Side-chain swaps in a minibinder against a Bacteroidota cell division inhibitor

The target was a cell division inhibitor from Bacteroidota, possibly a single domain of it: MKKIIIILLGAMTTICCAKADGVNEATVTSFDLNRYMGLWYEIARFDSSFERGMTNVTAEYTLRENGTVRVDNSGERGGKRTHAIGKAKAAKPAVPGSLRVSFFLWFYAPYRVLMLGENYEYALVSSGEKYLWILSRTPKLEQSTLNKILAEAQRRGFDTNKLIFNQ

The starting minibinder was: DKFEEIMKKYFKKNLDELYFILNNMQMVLSSLESKKNPTKKDKREIRLLKVAIKMAKKLIKEMQ

The predicted pose of the binder on its target:
Amino acid sequence: MKKIIIILLGAMTTICCAKADGVNEATVTSFDLNRYMGLWYEIARFDSSFERGMTNVTAEYTLRENGTVRVDNSGERGGKRTHAIGKAKAAKPAVPGSLRVSFFLWFYAPYRVLMLGENYEYALVSSGEKYLWILSRTPKLEQSTLNKILAEAQRRGFDTNKLIFNQ
Amino acid sequence: DKFEEIMKKYFKKNLDELYFILNNMQMVLSSLESKKNPTKKDKREIRLLKVAIKMAKKLIKEMQ
């Protein structure tokens, strides 16, 4: 009993250490920035007061010649469509799927691609433990695909009950 | 103060983007505050971001 409890605690401690230290934000091991460009629909995100009441939320990424990315985030609120233009570039140090994004002066937030469809048709993206997005090339995801993404987010330690799903 | 005047002008010029700018500022602040060993530069940026966030929130409230 004592040996079995110690071994189980050790294994649980390893798994719990990932959860106890926040979430696992390890990015995809292979990432083609060119293929990642284009239009993404926001399927879900963690609740945020700024997006409350916003619909048809999209992000459009355009690669510039200097290797940086133009970011065009857009959504509708009260019948008006608004756009915010930001910029993204590789994280330092460079890691596949690890970017940083700014919409305000020199202030960059992390942007981490955690999971990516084989054909870049969906993505799971985080920025620390408080910010999570599910993105898709189409406005809707098949339920089986969505369930796989949710399971991966849960395995990484994200509380998927906090996700708000766009229609 | 000079920073606040700069931010007031910036936000008023970028009203259409203000919601997204606020979200980005909050994400950056969250990232900085999660650091175990913040530098003096990190601490200054945290202070500036808190001021800017407060100003952006106030402006959004006034627009509604």
């Amino acid at each position: 009993m004592k040996k079995i409890i110690i071994i189980l605690l050790g294994a649980m401690t390893t798994i719990c250490c990932a959860k106890a230290d926040g979430v696992n934000e390890a990015t995809v091991t292979s990432f083609d920035l060119n293929r990642y460009m284009g239009l993404w629909y926001e399927i879900a995100r963690f609740d945020s007061s700024f997006e409350r009441g916003m619909t048809n939320v999209t992000a459009e990424y355009t690669l510039r010649e200097n290797g940086t990315v133009r970011v065009d985030n857009s959504g509708e609120r009260g019948g008006k469509r608004t756009h915010a233009i930001g910029k993204a570039k590789a994280a330092k140090p460079a890691v596949p799927g690890s970017l940083r994004v700014s919409f305000f002066l020199w202030f960059y937030a992390p942007y981490r691609v955690l999971m990516l469809g084989e054909n870049y048709e969906y993505a799971l993206v985080s920025s620390g433990e408080k910010y999570l997005w599910i993105l898709s090339r189409t406005p809707k995801l098949e339920q089986s695909t969505l369930n796989k993404i949710l399971a991966e987010a849960q395995r990484r330690g994200f509380d998927t009950n906090k996700l708000i799903f766009n229609q | 103060d000079k920073f606040e005047e700069i931010m007031k002008k910036y936000f008023k010029k970028n009203l259409d983007e203000l919601y997204f700018i606020l979200n980005n500022m909050q994400m950056v602040l969250s990232s900085l505050e999660s650091k175990k060993n913040p530098t003096k530069k990190d601490k200054r940026e945290i202070r500036l971001l808190k001021v800017a966030i407060k100003m952006a929130k106030k402006l959004i409230k006034e627009m509604q």

Every structure here was computed, and every binding outcome was inferred from those structures, with nothing measured.

The first mutant was V28I. Val28, on the binder's second helix, sat against target Phe107, Tyr108 and Ala109. The swap was predicted to weaken binding. Ile28 kept the same partners, but binder Phe11 and Ile21 came away from target Phe104, and binder Asn24 lost its hydrogen bond to the backbone of target Val101. The extra methyl probably nudged the helix out of a snug fit. The starting design remained the current lead.

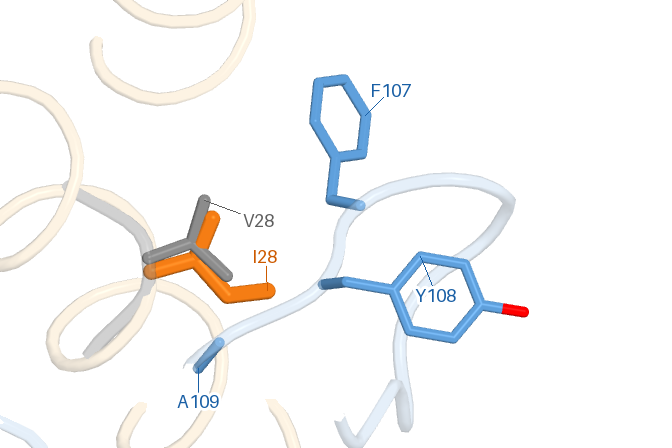
V28I beside target Phe107, Tyr108 and Ala109, with the old side chain gray, the new one orange and the target residues blue. The close-ups each come from a single predicted structure, whose polar contacts are dashed; the text follows the consensus of the predictions, so the two can differ.

Y10A+I21R changed residues on the first and second helices that both touched target Phe104. The predicted call was essentially no change, and the pair was not kept. Ala10 and Arg21 still met Phe104, and binder Met7 reached target Trp106 and Phe107, while contacts with target Asn73, Arg77 and Ala84 were lost. The gains and losses may have cancelled.

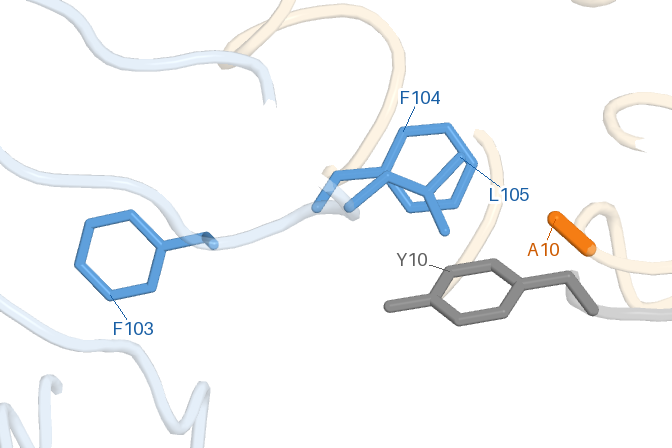
Y10A beside target Phe103, Phe104 and Leu105.

I21P+E45Y replaced Ile21, against target Phe104, and Glu45, on the third helix against target Phe107. This binder was expected to grip less firmly than the current lead, and could not be placed reliably on the target. Proline is the likelier culprit, since it lacks the amide hydrogen that a helix uses for bonding, but neither swap was tried alone.

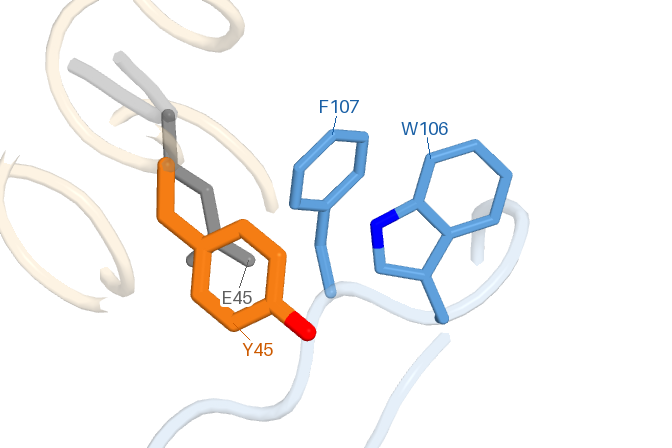
E45Y beside target Trp106 and Phe107.

F20Y+E45L changed Glu45 again, along with Phe20, which lay on the second helix among target Met54, Asn73, Ser74 and Ala84. The computed consequence was weaker binding. Tyr20 hydrogen-bonded to the backbone of target Gly75 and met target Phe50, but left Met54 and Ser74, while Leu45 only grazed target Trp106 and Phe107. The new hydrogen bond apparently did not pay for the packing lost across the two sites.

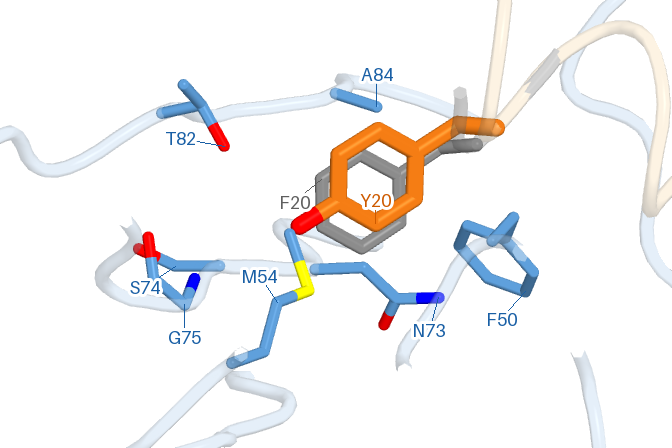
F20Y among target Phe50, Met54, Asn73, Ser74, Gly75 and Ala84.

F11L removed a first-helix ring that rested on target Phe104. Carrying it, the binder was predicted to bind better, and became the current lead. Leu11 made no persistent target contact, but Asp16, in the following binder loop, gained a salt bridge to target Arg77 and a hydrogen bond to target Thr82. A smaller side chain may have let the binder settle differently, at the cost of some packing elsewhere.

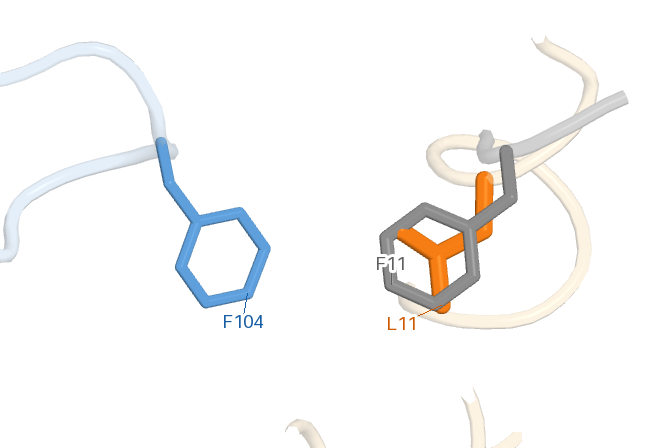
F11L beside target Phe104.

L48I altered a third-helix residue that only brushed target Phe107. In the calculations it strengthened binding, and it was carried forward. Ile48 now lay against that ring, perhaps because branching nearer the backbone put its bulk within reach. Binder Glu17, Tyr19 and Phe20 also regained target Ala84, Arg77 and Ser74, respectively. The contacts of binder Asp16 disappeared, so its salt bridge seemed dispensable.

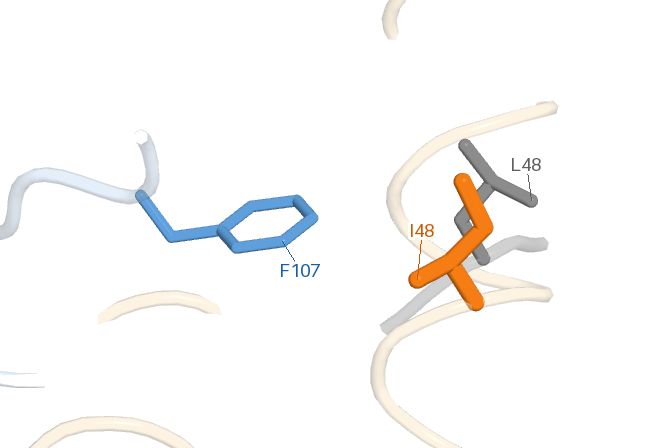
L48I beside target Phe107.

M25W+L49G changed Met25 on the second helix and Leu49 on the third. Both touched target Phe104, and Leu49 also met target Phe107. The prediction was a large loss of binding, with no dependable docking arrangement. Tryptophan may have crowded the site, while glycine would strip away a hydrophobic side chain and loosen the helix. Either could have done the damage.

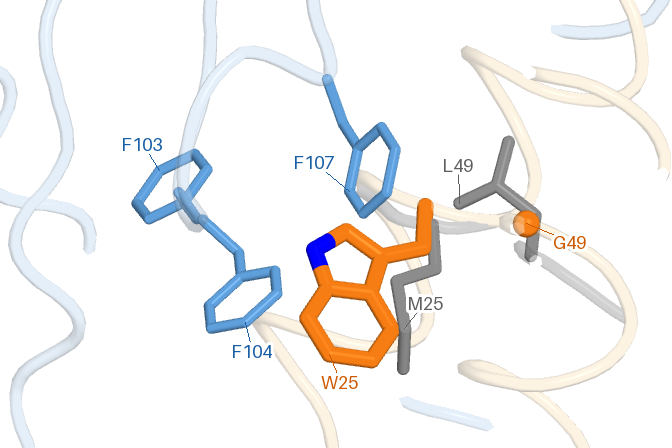
M25W+L49G beside target Phe103, Phe104 and Phe107.

Next came Y10F+Q26K. Binder Tyr10 lay against target Phe104 and Leu105 and hydrogen-bonded to the backbone of target Phe103, while Gln26, on the second helix, skimmed target Tyr131. The pair yielded a firmer modelled grip and became the current lead. Phe10 kept the hydrophobic contacts without the hydroxyl, and Lys26 hydrogen-bonded to target Ser49. The tyrosine's hydrogen bond was apparently unnecessary, though the gain could belong to either swap.

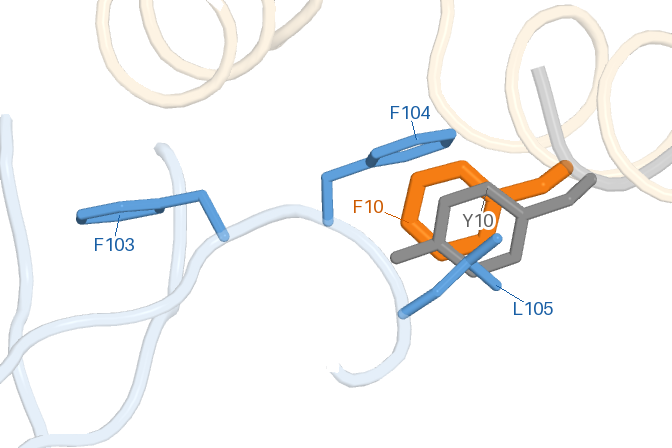
Y10F beside target Phe103, Phe104 and Leu105.

I21M+S30T changed two second-helix residues, Ile21 against target Phe104 and Ser30 at the fringe of target Lys130 and Tyr131. The predicted consequence was much weaker binding. Both new residues kept the old neighbours, but binder Lys26 lost its bond to target Ser49, and binder Leu49 left Phe104. These modest changes hardly explain so large a drop.

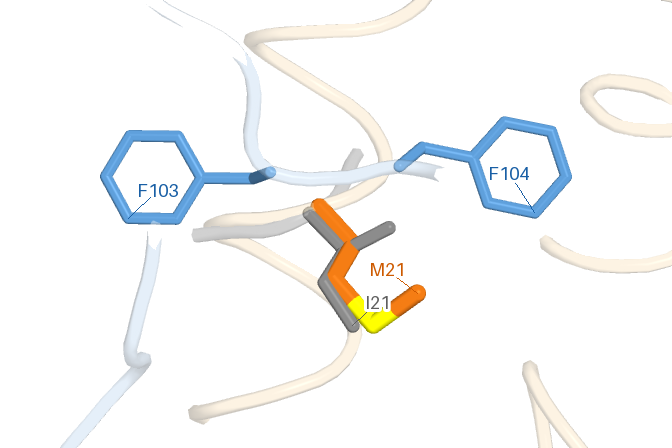
I21M beside target Phe103 and Phe104.

N24H replaced the second-helix asparagine that hydrogen-bonded to the backbone of target Val101 and Phe103 and lay against target Ser102. With histidine there, the binder was expected to bind worse than the current lead. His24 bonded to the backbone of target Phe103 and Phe107, giving up Val101, and binder Glu17, Tyr19 and Phe20 lost the contacts recovered with L48I. The larger ring may have shifted that end of the helix.

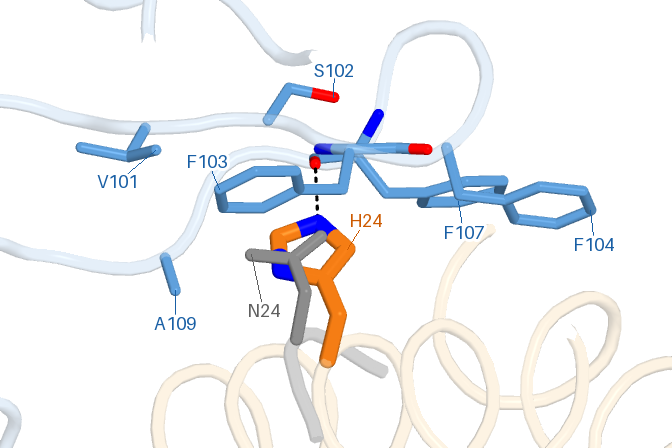
N24H among target Val101, Ser102, Phe103, Phe104 and Phe107.

E17G+S30A changed loop residue Glu17, which rested on target Ala84, and Ser30, still just reaching target Lys130 and Tyr131. The pair was predicted to strengthen binding and was kept. Gly17 made a main-chain hydrogen bond with the backbone of target His83, and binder Asp16 also bonded to that backbone while leaning on target Thr82. Ala30 stayed peripheral. Glycine's flexibility plausibly let the loop draw closer, although alanine may also have helped by steadying the helix.

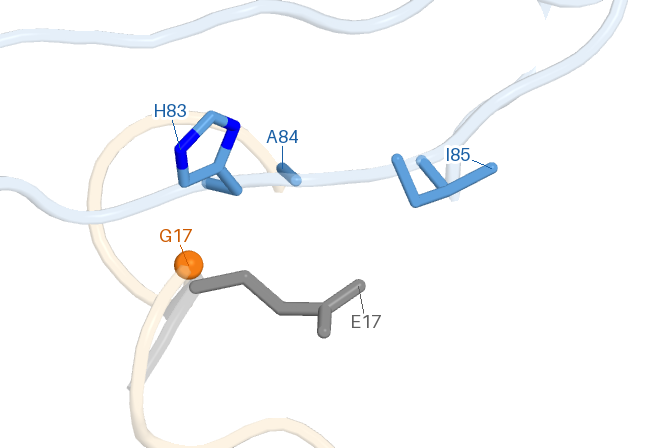
E17G beside target His83, Ala84 and Ile85.

D16Y then replaced the loop aspartate that held target Thr82 and His83. The predicted call was reduced binding. Tyr16 made only glancing contact with those residues, and binder Gly17 lost its hydrogen bond too. The short polar side chain probably helped hold the loop against the target strand in a way that a bulky ring could not.

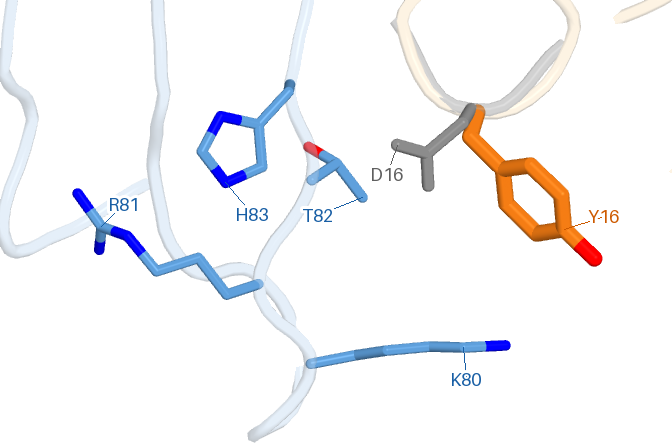
D16Y beside target Lys80, Arg81, Thr82 and His83.

N24H came up again on the updated lead, where Asn24 still bonded to the backbone of target Val101 and Phe103. The modelled grip was about as firm as before, and the swap was not adopted. His24 again bonded to target Phe103 and Phe107, but binder Tyr19 and Phe20 kept their contacts. Perhaps the newly anchored loop made histidine easier to accommodate.

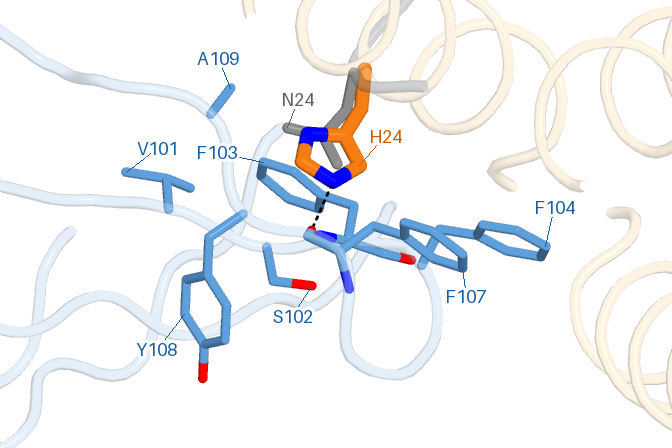
N24H among target Val101, Ser102, Phe103, Phe104, Phe107 and Tyr108.

E4I+S31Y changed Glu4, a first-helix residue with no lasting target contact, and Ser31, on the second helix against target Pro110. The computed result was roughly preserved binding, so the current lead stood. Ile4 found no partner and Tyr31 still met just Pro110, suggesting that the added bulk had little to engage.

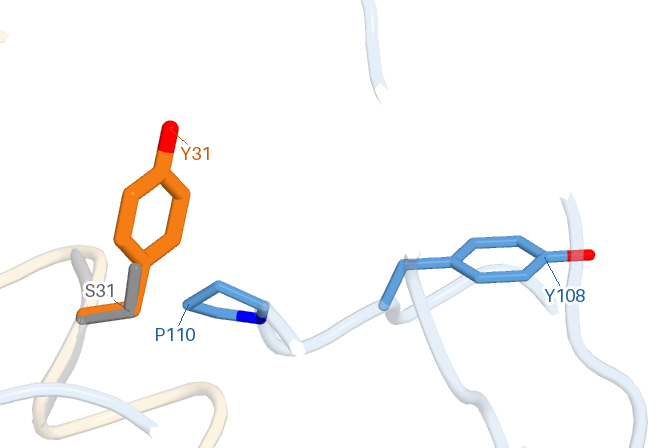
S31Y beside target Tyr108 and Pro110.

D16Y+M27Q replaced Asp16, at target Thr82 and His83, and Met27, which reached from the second helix to target Ala109, Tyr131 and Trp133. Carrying both, the binder was predicted to bind far worse, and its position on the target became uncertain. D16Y alone had cost less, so Gln27 probably added to the harm by putting a polar amide against an aromatic patch.

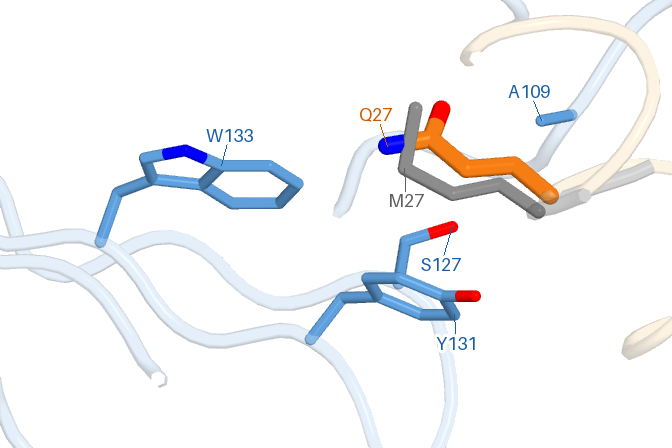
M27Q, laid onto the earlier design's pose, beside target Ala109, Ser127, Tyr131 and Trp133.

N24F+E45K replaced Asn24, bonded to target Val101 and Phe103, and Glu45, against target Phe107. The modelling indicated weaker binding. Phe24 spread across target Val101 to Phe104 and Phe107 to Ala109 but could not make the hydrogen bonds, and binder Ser31 left target Pro110. Lys45 kept its contact with Phe107. Covering backbone groups without a polar partner may have been costly, though the charge reversal could also have contributed.

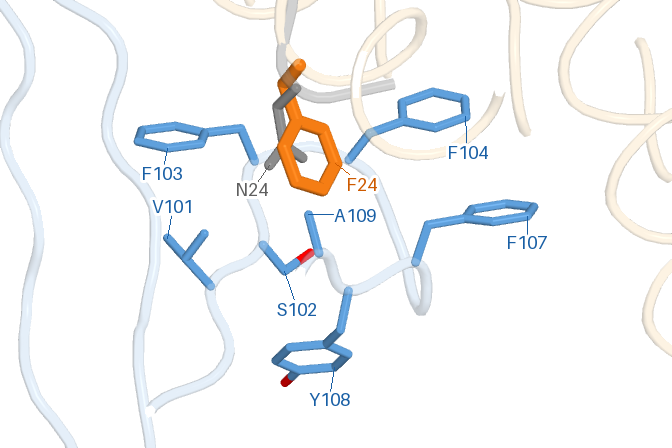
N24F among target Val101 to Phe104 and Phe107 to Ala109.

N23G+I48H changed Asn23, a second-helix residue in light contact with target Ser48, Glu51, Tyr131 and Trp133, and Ile48, against target Phe107. The predicted call was enhanced binding, and both swaps were kept. Gly23 had no stable contact and His48 only brushed Phe107, so local contacts do not explain the gain. Binder Phe3, however, now met target Phe104 and Phe107, and binder Ile6 met target Leu105, suggesting that the first helix had settled closer.

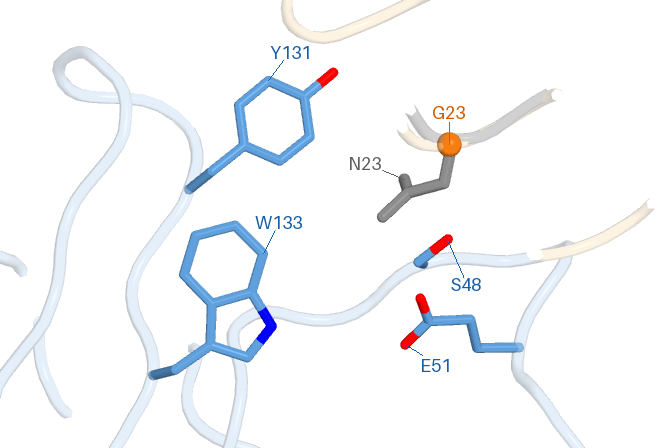
N23G beside target Ser48, Glu51, Tyr131 and Trp133.

That mutant was the best design overall, with a confidently modelled interface and far better predicted binding than the start. It carried Y10F+F11L+E17G+N23G+Q26K+S30A+L48H, giving the sequence: DKFEEIMKKFLKKNLDGLYFILGNMKMVLASLESKKNPTKKDKREIRHLKVAIKMAKKLIKEMQ

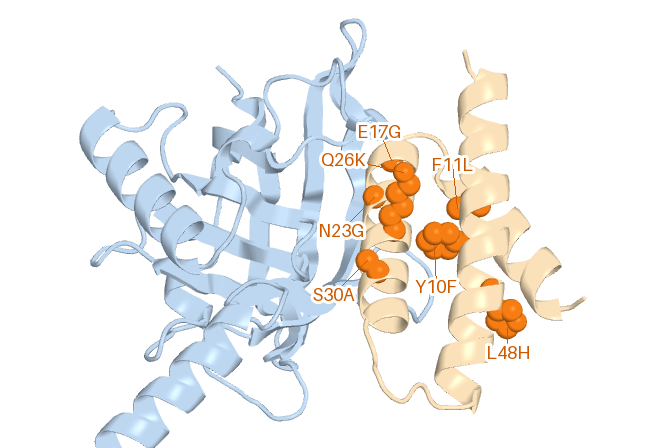
The final complex, with the target pale blue, the binder pale orange and the side chains that differ from the start as orange spheres.

Taken together, the predictions favored a binder that surrounds the target loop from Phe104 to Phe107 with hydrophobic side chains, here Phe3, Ile6, Met7, Phe10, Leu11, Ile21, Met25, Val28, Leu49 and Ala52. Fit seemed to matter more than bulk, since leucine beat phenylalanine at binder position 11 and valine beat isoleucine at 28. The best design also kept the rings of Tyr19 and Phe20 around target Met54, and nonpolar Met27 against target Tyr131 and Trp133.

The favored polar contacts were mainly to the target's backbone, from binder Asn24 to Val101 and Phe103, and from binder Asp16 and Gly17 to His83. Small residues at binder positions 23 and 30 accompanied gains, though only in paired swaps. The predictions argued against tyrosine at 16 and gave no reason to put a ring at 24. Less certainly, because these came in pairs, they warned against tyrosine at 20, proline or methionine at 21, a polar residue at 27, and tryptophan at 25 together with glycine at 49.